Client: The target is a Barwin domain-containing protein from Xylariales.

Target sequence: MFSLTKIVAAVGLVATSAVAFTGDLTHYDAGLGACGWTNTASDMIVALAIAQYGTDANPNNAAVCGKQIAINYNGKTVVAEVVDKCWGCASGDIDVSNAVFSQLTDLGVGRVQVTWDFI

Starting minibinder: DQQKQKEKEYQKKLIEKMKKVFKEIQEQFKQINIDKFAKYLLRQFQQMLRRISSHPPSFEELEELEKNFEGLLKLILKELEKLKKQQ

In silico complex, binder last:
Amino acid sequence: MFSLTKIVAAVGLVATSAVAFTGDLTHYDAGLGACGWTNTASDMIVALAIAQYGTDANPNNAAVCGKQIAINYNGKTVVAEVVDKCWGCASGDIDVSNAVFSQLTDLGVGRVQVTWDFI
Amino acid sequence: DQQKQKEKEYQKKLIEKMKKVFKEIQEQFKQINIDKFAKYLLRQFQQMLRRISSHPPSFEELEELEKNFEGLLKLILKELEKLKKQQ
Repeated sequence: MFSLTKIVAAVGLVATSAVAFTGDLTHYDAGLGACGWTNTASDMIVALAIAQYGTDANPNNAAVCGKQIAINYNGKTVVAEVVDKCWGCASGDIDVSNAVFSQLTDLGVGRVQVTWDFI
Repeated sequence: DQQKQKEKEYQKKLIEKMKKVFKEIQEQFKQINIDKFAKYLLRQFQQMLRRISSHPPSFEELEELEKNFEGLLKLILKELEKLKKQQ
């Protein structure tokens, strides 16, 4: 007699092993972005360094366009959508709308170190 | 020390070069009709310059940012050449 007992897959807590980025958070004037969309300062948006955005000849074709990141600072987490490329950023730095920056800290601070990752 | 002073001087020279190049590019584009892509590229250069000027990069970041500057400049000069041929 062949007993085929399907073992119920254990739903284990899988710790995410995603590599978080560490870099500086700054803010920029929103407008026409590398993804081909036009945004405003009130939109929850981010521009990525070239290392994370990519180098497609047509920047609208970047796979990251429309992806979301979670940004962590001093126990706060804010989500932003990738819409642009930041040519003035080093790898891991992010440049965000005023709406994103002001939810994490005061705009006048200008530049703070954060962690972030794609979600 | 002398190494840190040389690093500061190099950083300052890079920023001065970028400012001069941006001014020259702006003058060239003022003399022609520009399209949406040219406006986008000029805005990207202006944002890069503003960001680097207000928050100067560390010495470790300079090589990457010089490559970024050269890459953006190539795109801008290519677009300028294209637009001049269309005039």

Consultant: Every structure and binding outcome discussed here is a computational prediction, not a measurement.

Client: What does Q47→R do, in the binder's second helix?

Consultant: Predicted affinity increases, and this candidate becomes the parent. Glutamine hydrogen-bonds to the backbone of target D29, whereas arginine lies against target Y28 and forms salt bridges with D84 and D95. Its long, positively charged side chain seems to suit this aromatic and acidic patch. Nearby, binder Y40 gains a hydrogen bond to target D84, while binder R50 loses its salt bridge to D29.

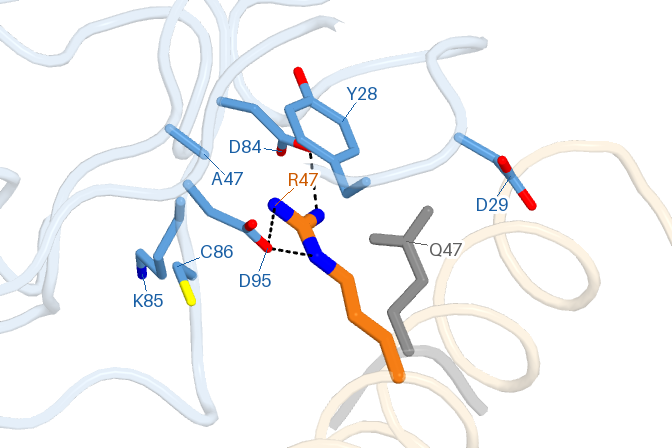
Q47→R near target Y28, D29, D84 and D95, with the old side chain gray, the new one orange and target residues blue. Dashes in these pictures mark polar contacts in a single prediction; some don't hold up in repeat predictions, and the text doesn't count them.

Client: And M48→S, next door?

Consultant: It is predicted to be harmless, with no gain, so the parent keeps methionine. Serine gives up packing against target W87 and G88 but hydrogen-bonds to the G88 backbone, which may compensate.

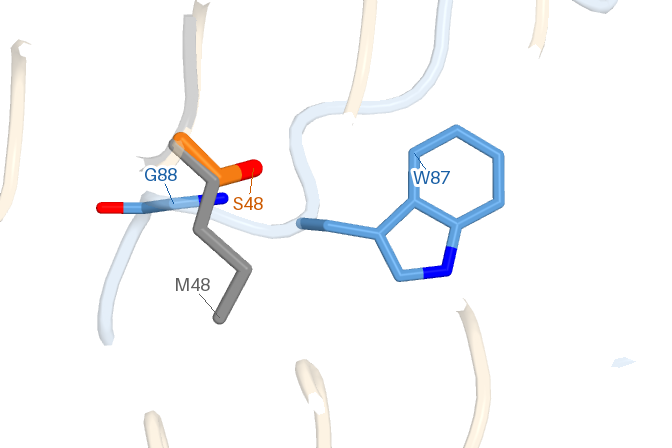
M48→S beside target W87 and G88.

Client: What about H55→K, in the loop after that helix?

Consultant: The candidate ranks level with the parent, so histidine stays. Both side chains rest against target R111. Lysine adds salt bridges to target D24 and D93, but also brings a positive charge close to R111, so attraction and repulsion may cancel.

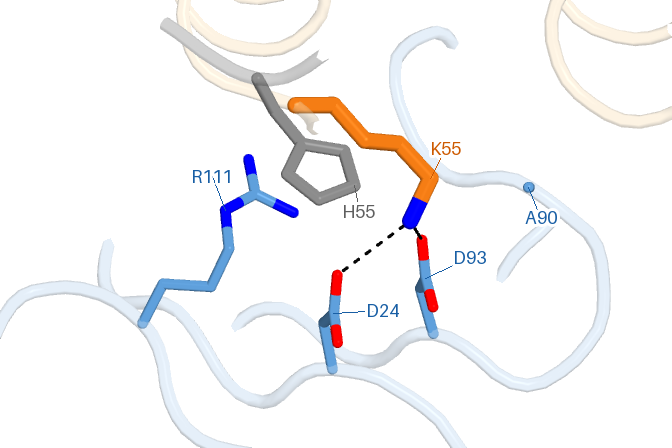
H55→K with target D24, D93 and R111.

Client: How does R43→F fare in the second helix?

Consultant: It is expected to hurt, and is dropped. Arginine's hydrogen bond to the backbone of target L32 gives way to phenylalanine packing against D29. A bulky, nonpolar ring may be a poor neighbor for that acidic residue, though this candidate alone cannot separate that from the lost bond.

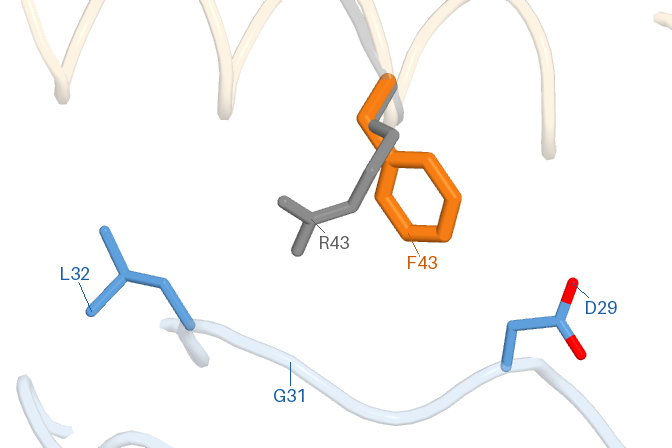
R43→F near target D29, G31 and L32.

Client: What happens with G71→L, in the third helix?

Consultant: Predicted affinity holds steady, and the parent is unchanged. Glycine has no lasting contact with the target, and leucine only grazes target W87, probably burying too little surface to matter.

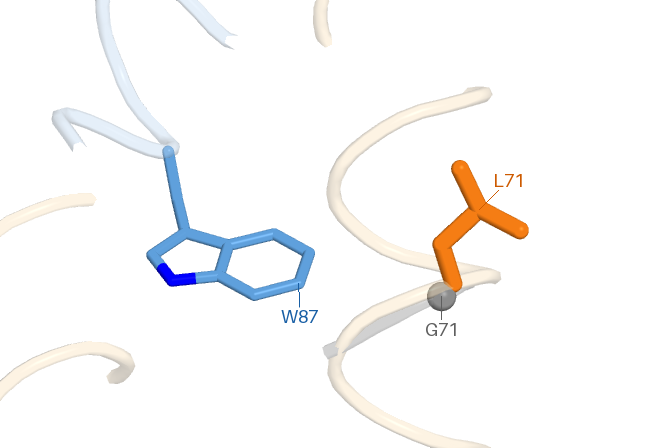
G71→L beside target W87.

Client: And L75→E, a turn further along?

Consultant: This mutation is predicted to be neutral and is not kept. Leucine and glutamate both just brush target W87. Such a marginal contact apparently tolerates a charge as well as a hydrophobic group.

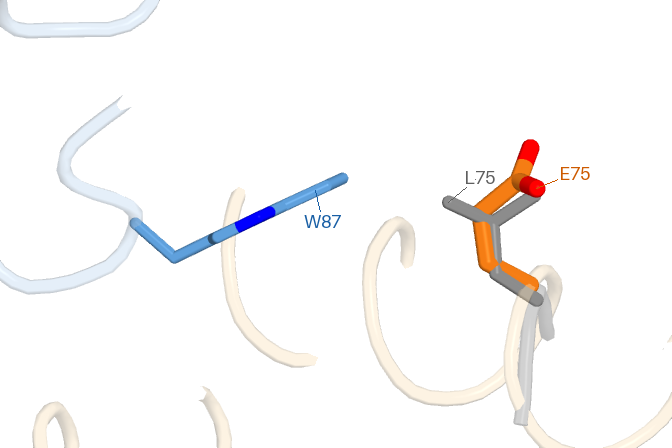
L75→E beside target W87.

Client: Does K84→R change anything?

Consultant: The ranking is about the same, so lysine remains. This binder position lies near the end of the third helix, where neither side chain engages the target, and the swap preserves the charge.

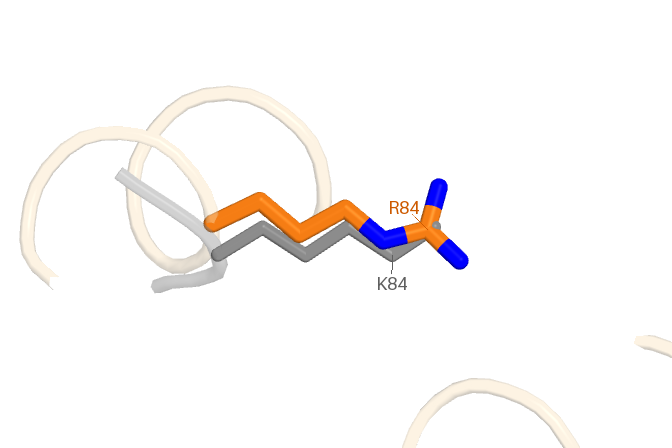
K84→R, with no target residue close enough to draw.

Client: How about I52→V?

Consultant: It is expected neither to help nor to hurt, and isoleucine stays. Although it belongs to the second helix, this position makes no consistent target contact with either side chain.

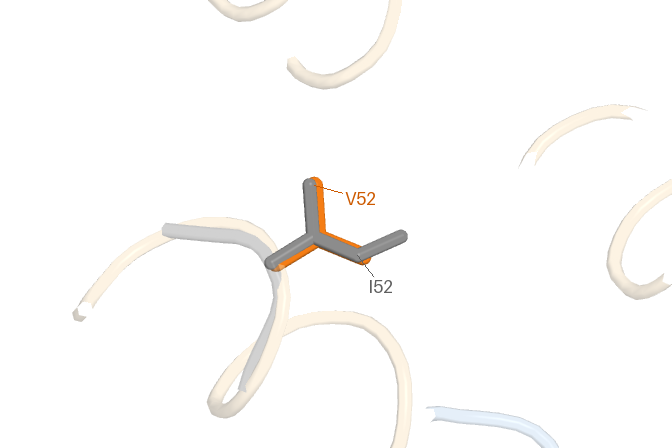
I52→V, with no target residue near enough to show.

Client: Back at position 43, what does R43→G do?

Consultant: Predicted affinity is essentially unchanged, and the parent keeps arginine. Glycine loses the hydrogen bond to target L32 and puts nothing in its place. That bond therefore looks dispensable, which suggests that phenylalanine's penalty comes from the ring it introduces.

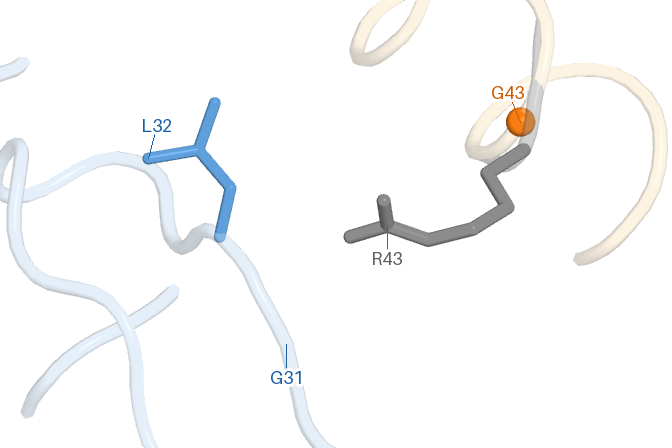
R43→G near target G31 and L32.

Client: What about F22→L, in the first helix?

Consultant: It is predicted to be harmless but offers no advantage, so it is left out. Neither residue has a stable contact with the target, and leucine preserves the position's hydrophobic character.

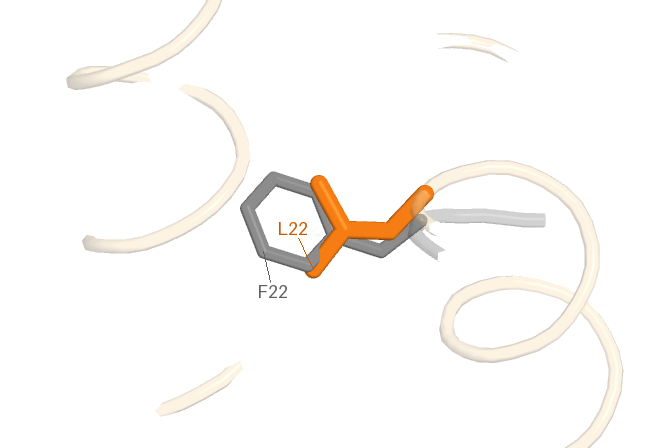
F22→L, with no target residue within drawing range.

Client: And P57→Y, in the loop between the second and third helices?

Consultant: This candidate ranks higher and becomes the parent, carrying R47 with it. Proline makes no steady target contact, while tyrosine reaches target R111 and hydrogen-bonds to it. Binder E61 also ceases to sit near the like-charged target D93. The added reach may be responsible, though replacing a rigid proline could also let the loop settle differently.

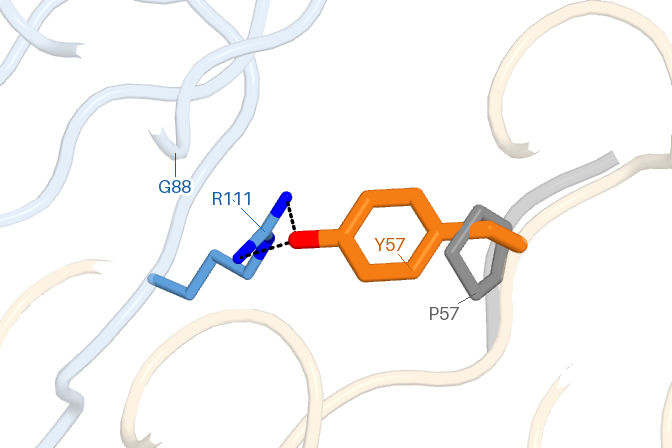
P57→Y with target G88 and R111.

Client: What if the hydroxyl is removed, with Y57→F?

Consultant: The two rank about equally, and tyrosine stays. Phenylalanine loses the hydrogen bond and only skims target R111, and binder E61 is again close to target D93. So neither that bond nor the relieved repulsion seems essential. The aromatic ring, or simply the absence of proline, is a likelier source of the gain.

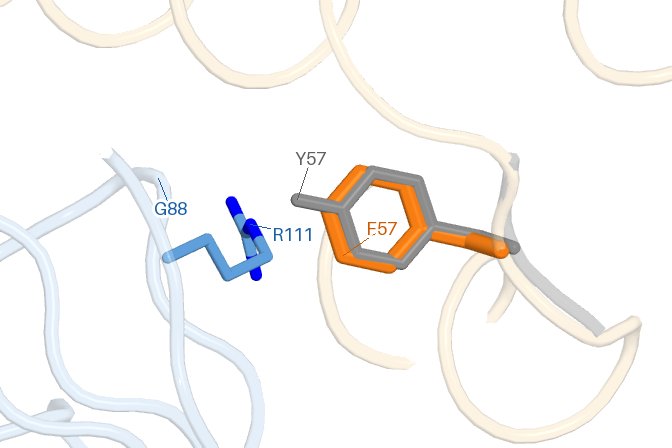
Y57→F with target G88 and R111.

Client: How does R51→L do, back in the second helix?

Consultant: Predicted affinity stays about where it is, so arginine remains. It hydrogen-bonds to target T26 and the G88 backbone, forms a salt bridge with D95, and packs against T26, C86, G88 and C89. Leucine retains only the packing with T26 and G88. However, it also removes a positive charge near target R111 and needs no polar partners when buried, which may offset the losses.

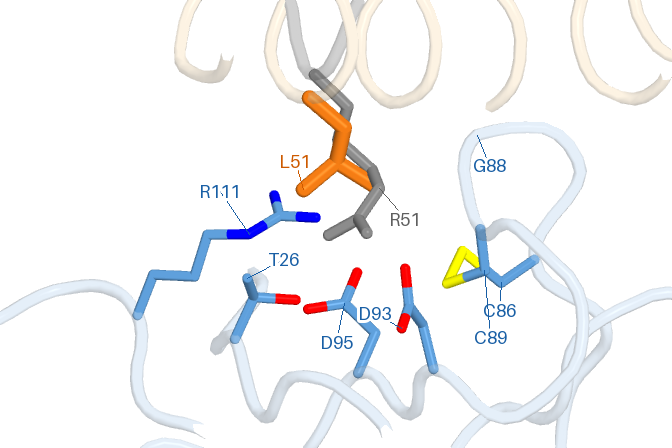
R51→L among target T26, G88, D95 and R111.

Client: What about K36→V, earlier in that helix?

Consultant: No real change is predicted, and lysine is retained. It leans on target L32, which the shorter valine scarcely reaches. This contact at the edge of the interface seems to contribute little.

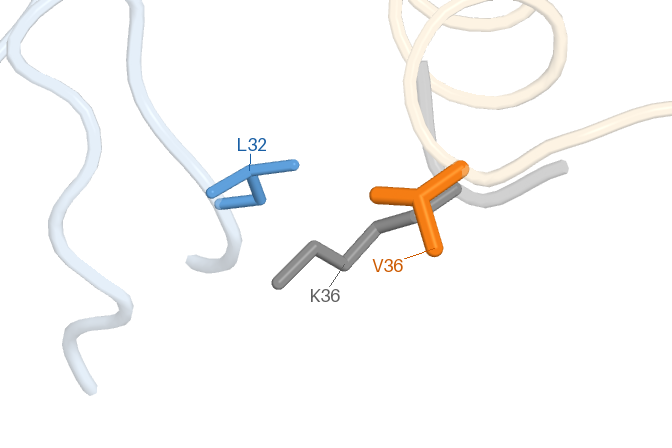
K36→V beside target L32.

Client: And R51→I?

Consultant: It too is predicted to be harmless, without displacing the parent. Of arginine's contacts, isoleucine keeps just the packing on target G88. As with leucine, binder Y40 gains contact with target W87 while binder L75 loses it. Arginine's polar network looks replaceable, perhaps because repulsion from R111 goes with it.

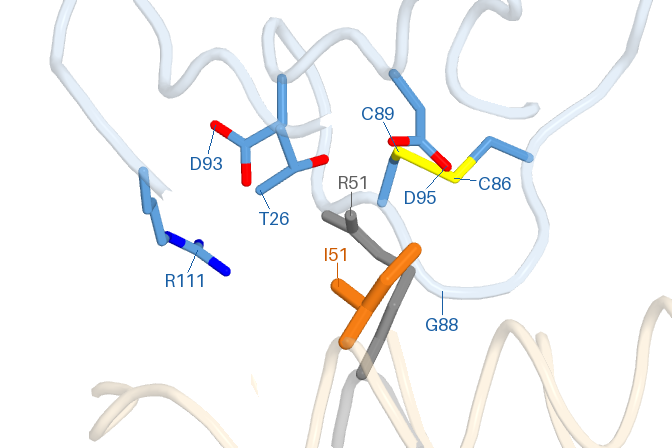
R51→I among target T26, G88, D95 and R111.

Client: What does H55→Q do in the loop?

Consultant: Predicted affinity decreases, so histidine stays. In this parent, histidine both packs against and hydrogen-bonds to target R111, and glutamine does the same, so the local contacts don't explain the result. Elsewhere, binder R51, E61 and L75 lose packing on target T26, A90 and W87 respectively, while binder Y40 gains it on W87. That may reflect a less favorable seating of the binder.

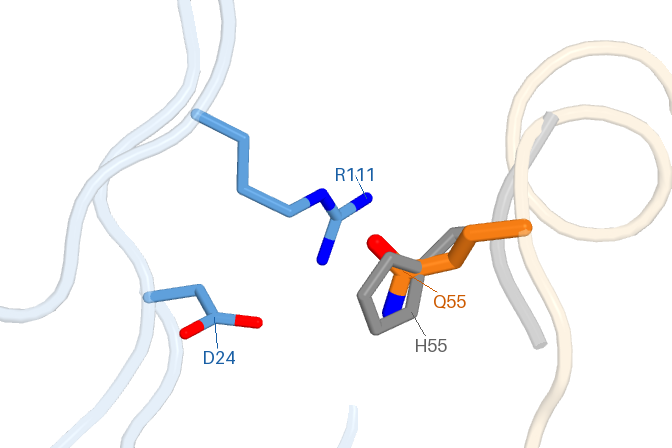
H55→Q near target D24 and R111.

Client: How does R47→Y turn out?

Consultant: It is predicted to be harmful and is discarded. Tyrosine loses the packing on target Y28 and the salt bridges with D84 and D95. It hydrogen-bonds to the D29 backbone instead, as the original glutamine does, suggesting that the rigid ring cannot occupy arginine's place.

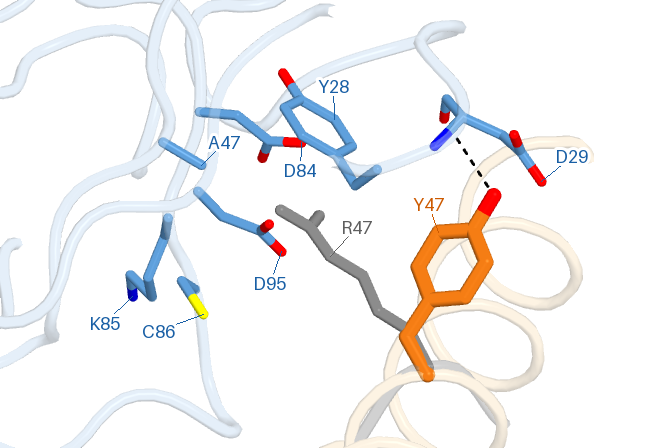
R47→Y near target Y28, D29, D84 and D95.

Client: And R47→L?

Consultant: It ranks alongside the parent, which keeps arginine. Leucine forms no salt bridges but still packs on target Y28, and binder R50 regains its salt bridge with target D29. Arginine and leucine both pack on Y28, while the lower-ranking glutamine and tyrosine do not. That packing may therefore matter more than the charge, although R50 could be compensating.

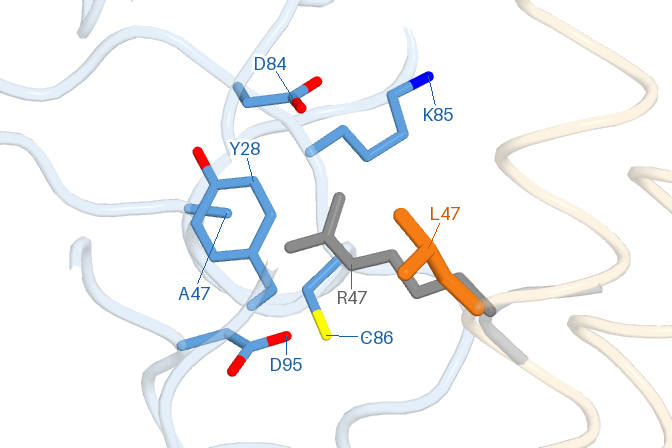
R47→L near target Y28, D84 and D95.

Client: Which design comes out best overall?

Consultant: The one carrying Q47→R and P57→Y. It ranks far higher than the start, and its interface is predicted with confidence.

Final sequence: DQQKQKEKEYQKKLIEKMKKVFKEIQEQFKQINIDKFAKYLLRQFQRMLRRISSHPYSFEELEELEKNFEGLLKLILKELEKLKKQQ

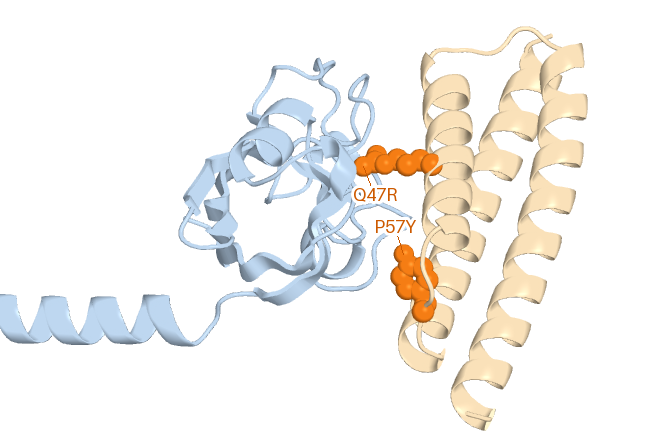
The final complex, with the target pale blue, the binder pale orange and the side chains changed by Q47→R and P57→Y as orange spheres.

Client: So what does this target want from a binder?

Consultant: The predictions favor two helices covering a surface made mostly of loops. Binder Q44, M48, L65, N68 and L72 gather around target W87 to C89, E61 and E64 meet A90 and S91, and Y40 spans L32 to D84. Most of these are not varied, so their importance is inferred from the structure.

The clearest preferences lie at binder positions 47 and 57. Position 47 favors a side chain that packs on target Y28, either arginine or leucine, over glutamine or tyrosine. Position 57 favors tyrosine or phenylalanine near target R111 over proline. Position 55 does comparably with histidine or lysine, and position 51 accepts arginine or a branched hydrophobic residue against target G88.

The substitutions to avoid are phenylalanine at 43, tyrosine at 47 and glutamine at 55. The mutations at marginal or noncontacting positions leave predicted affinity about the same, and extra salt bridges or hydrogen bonds do not reliably raise it.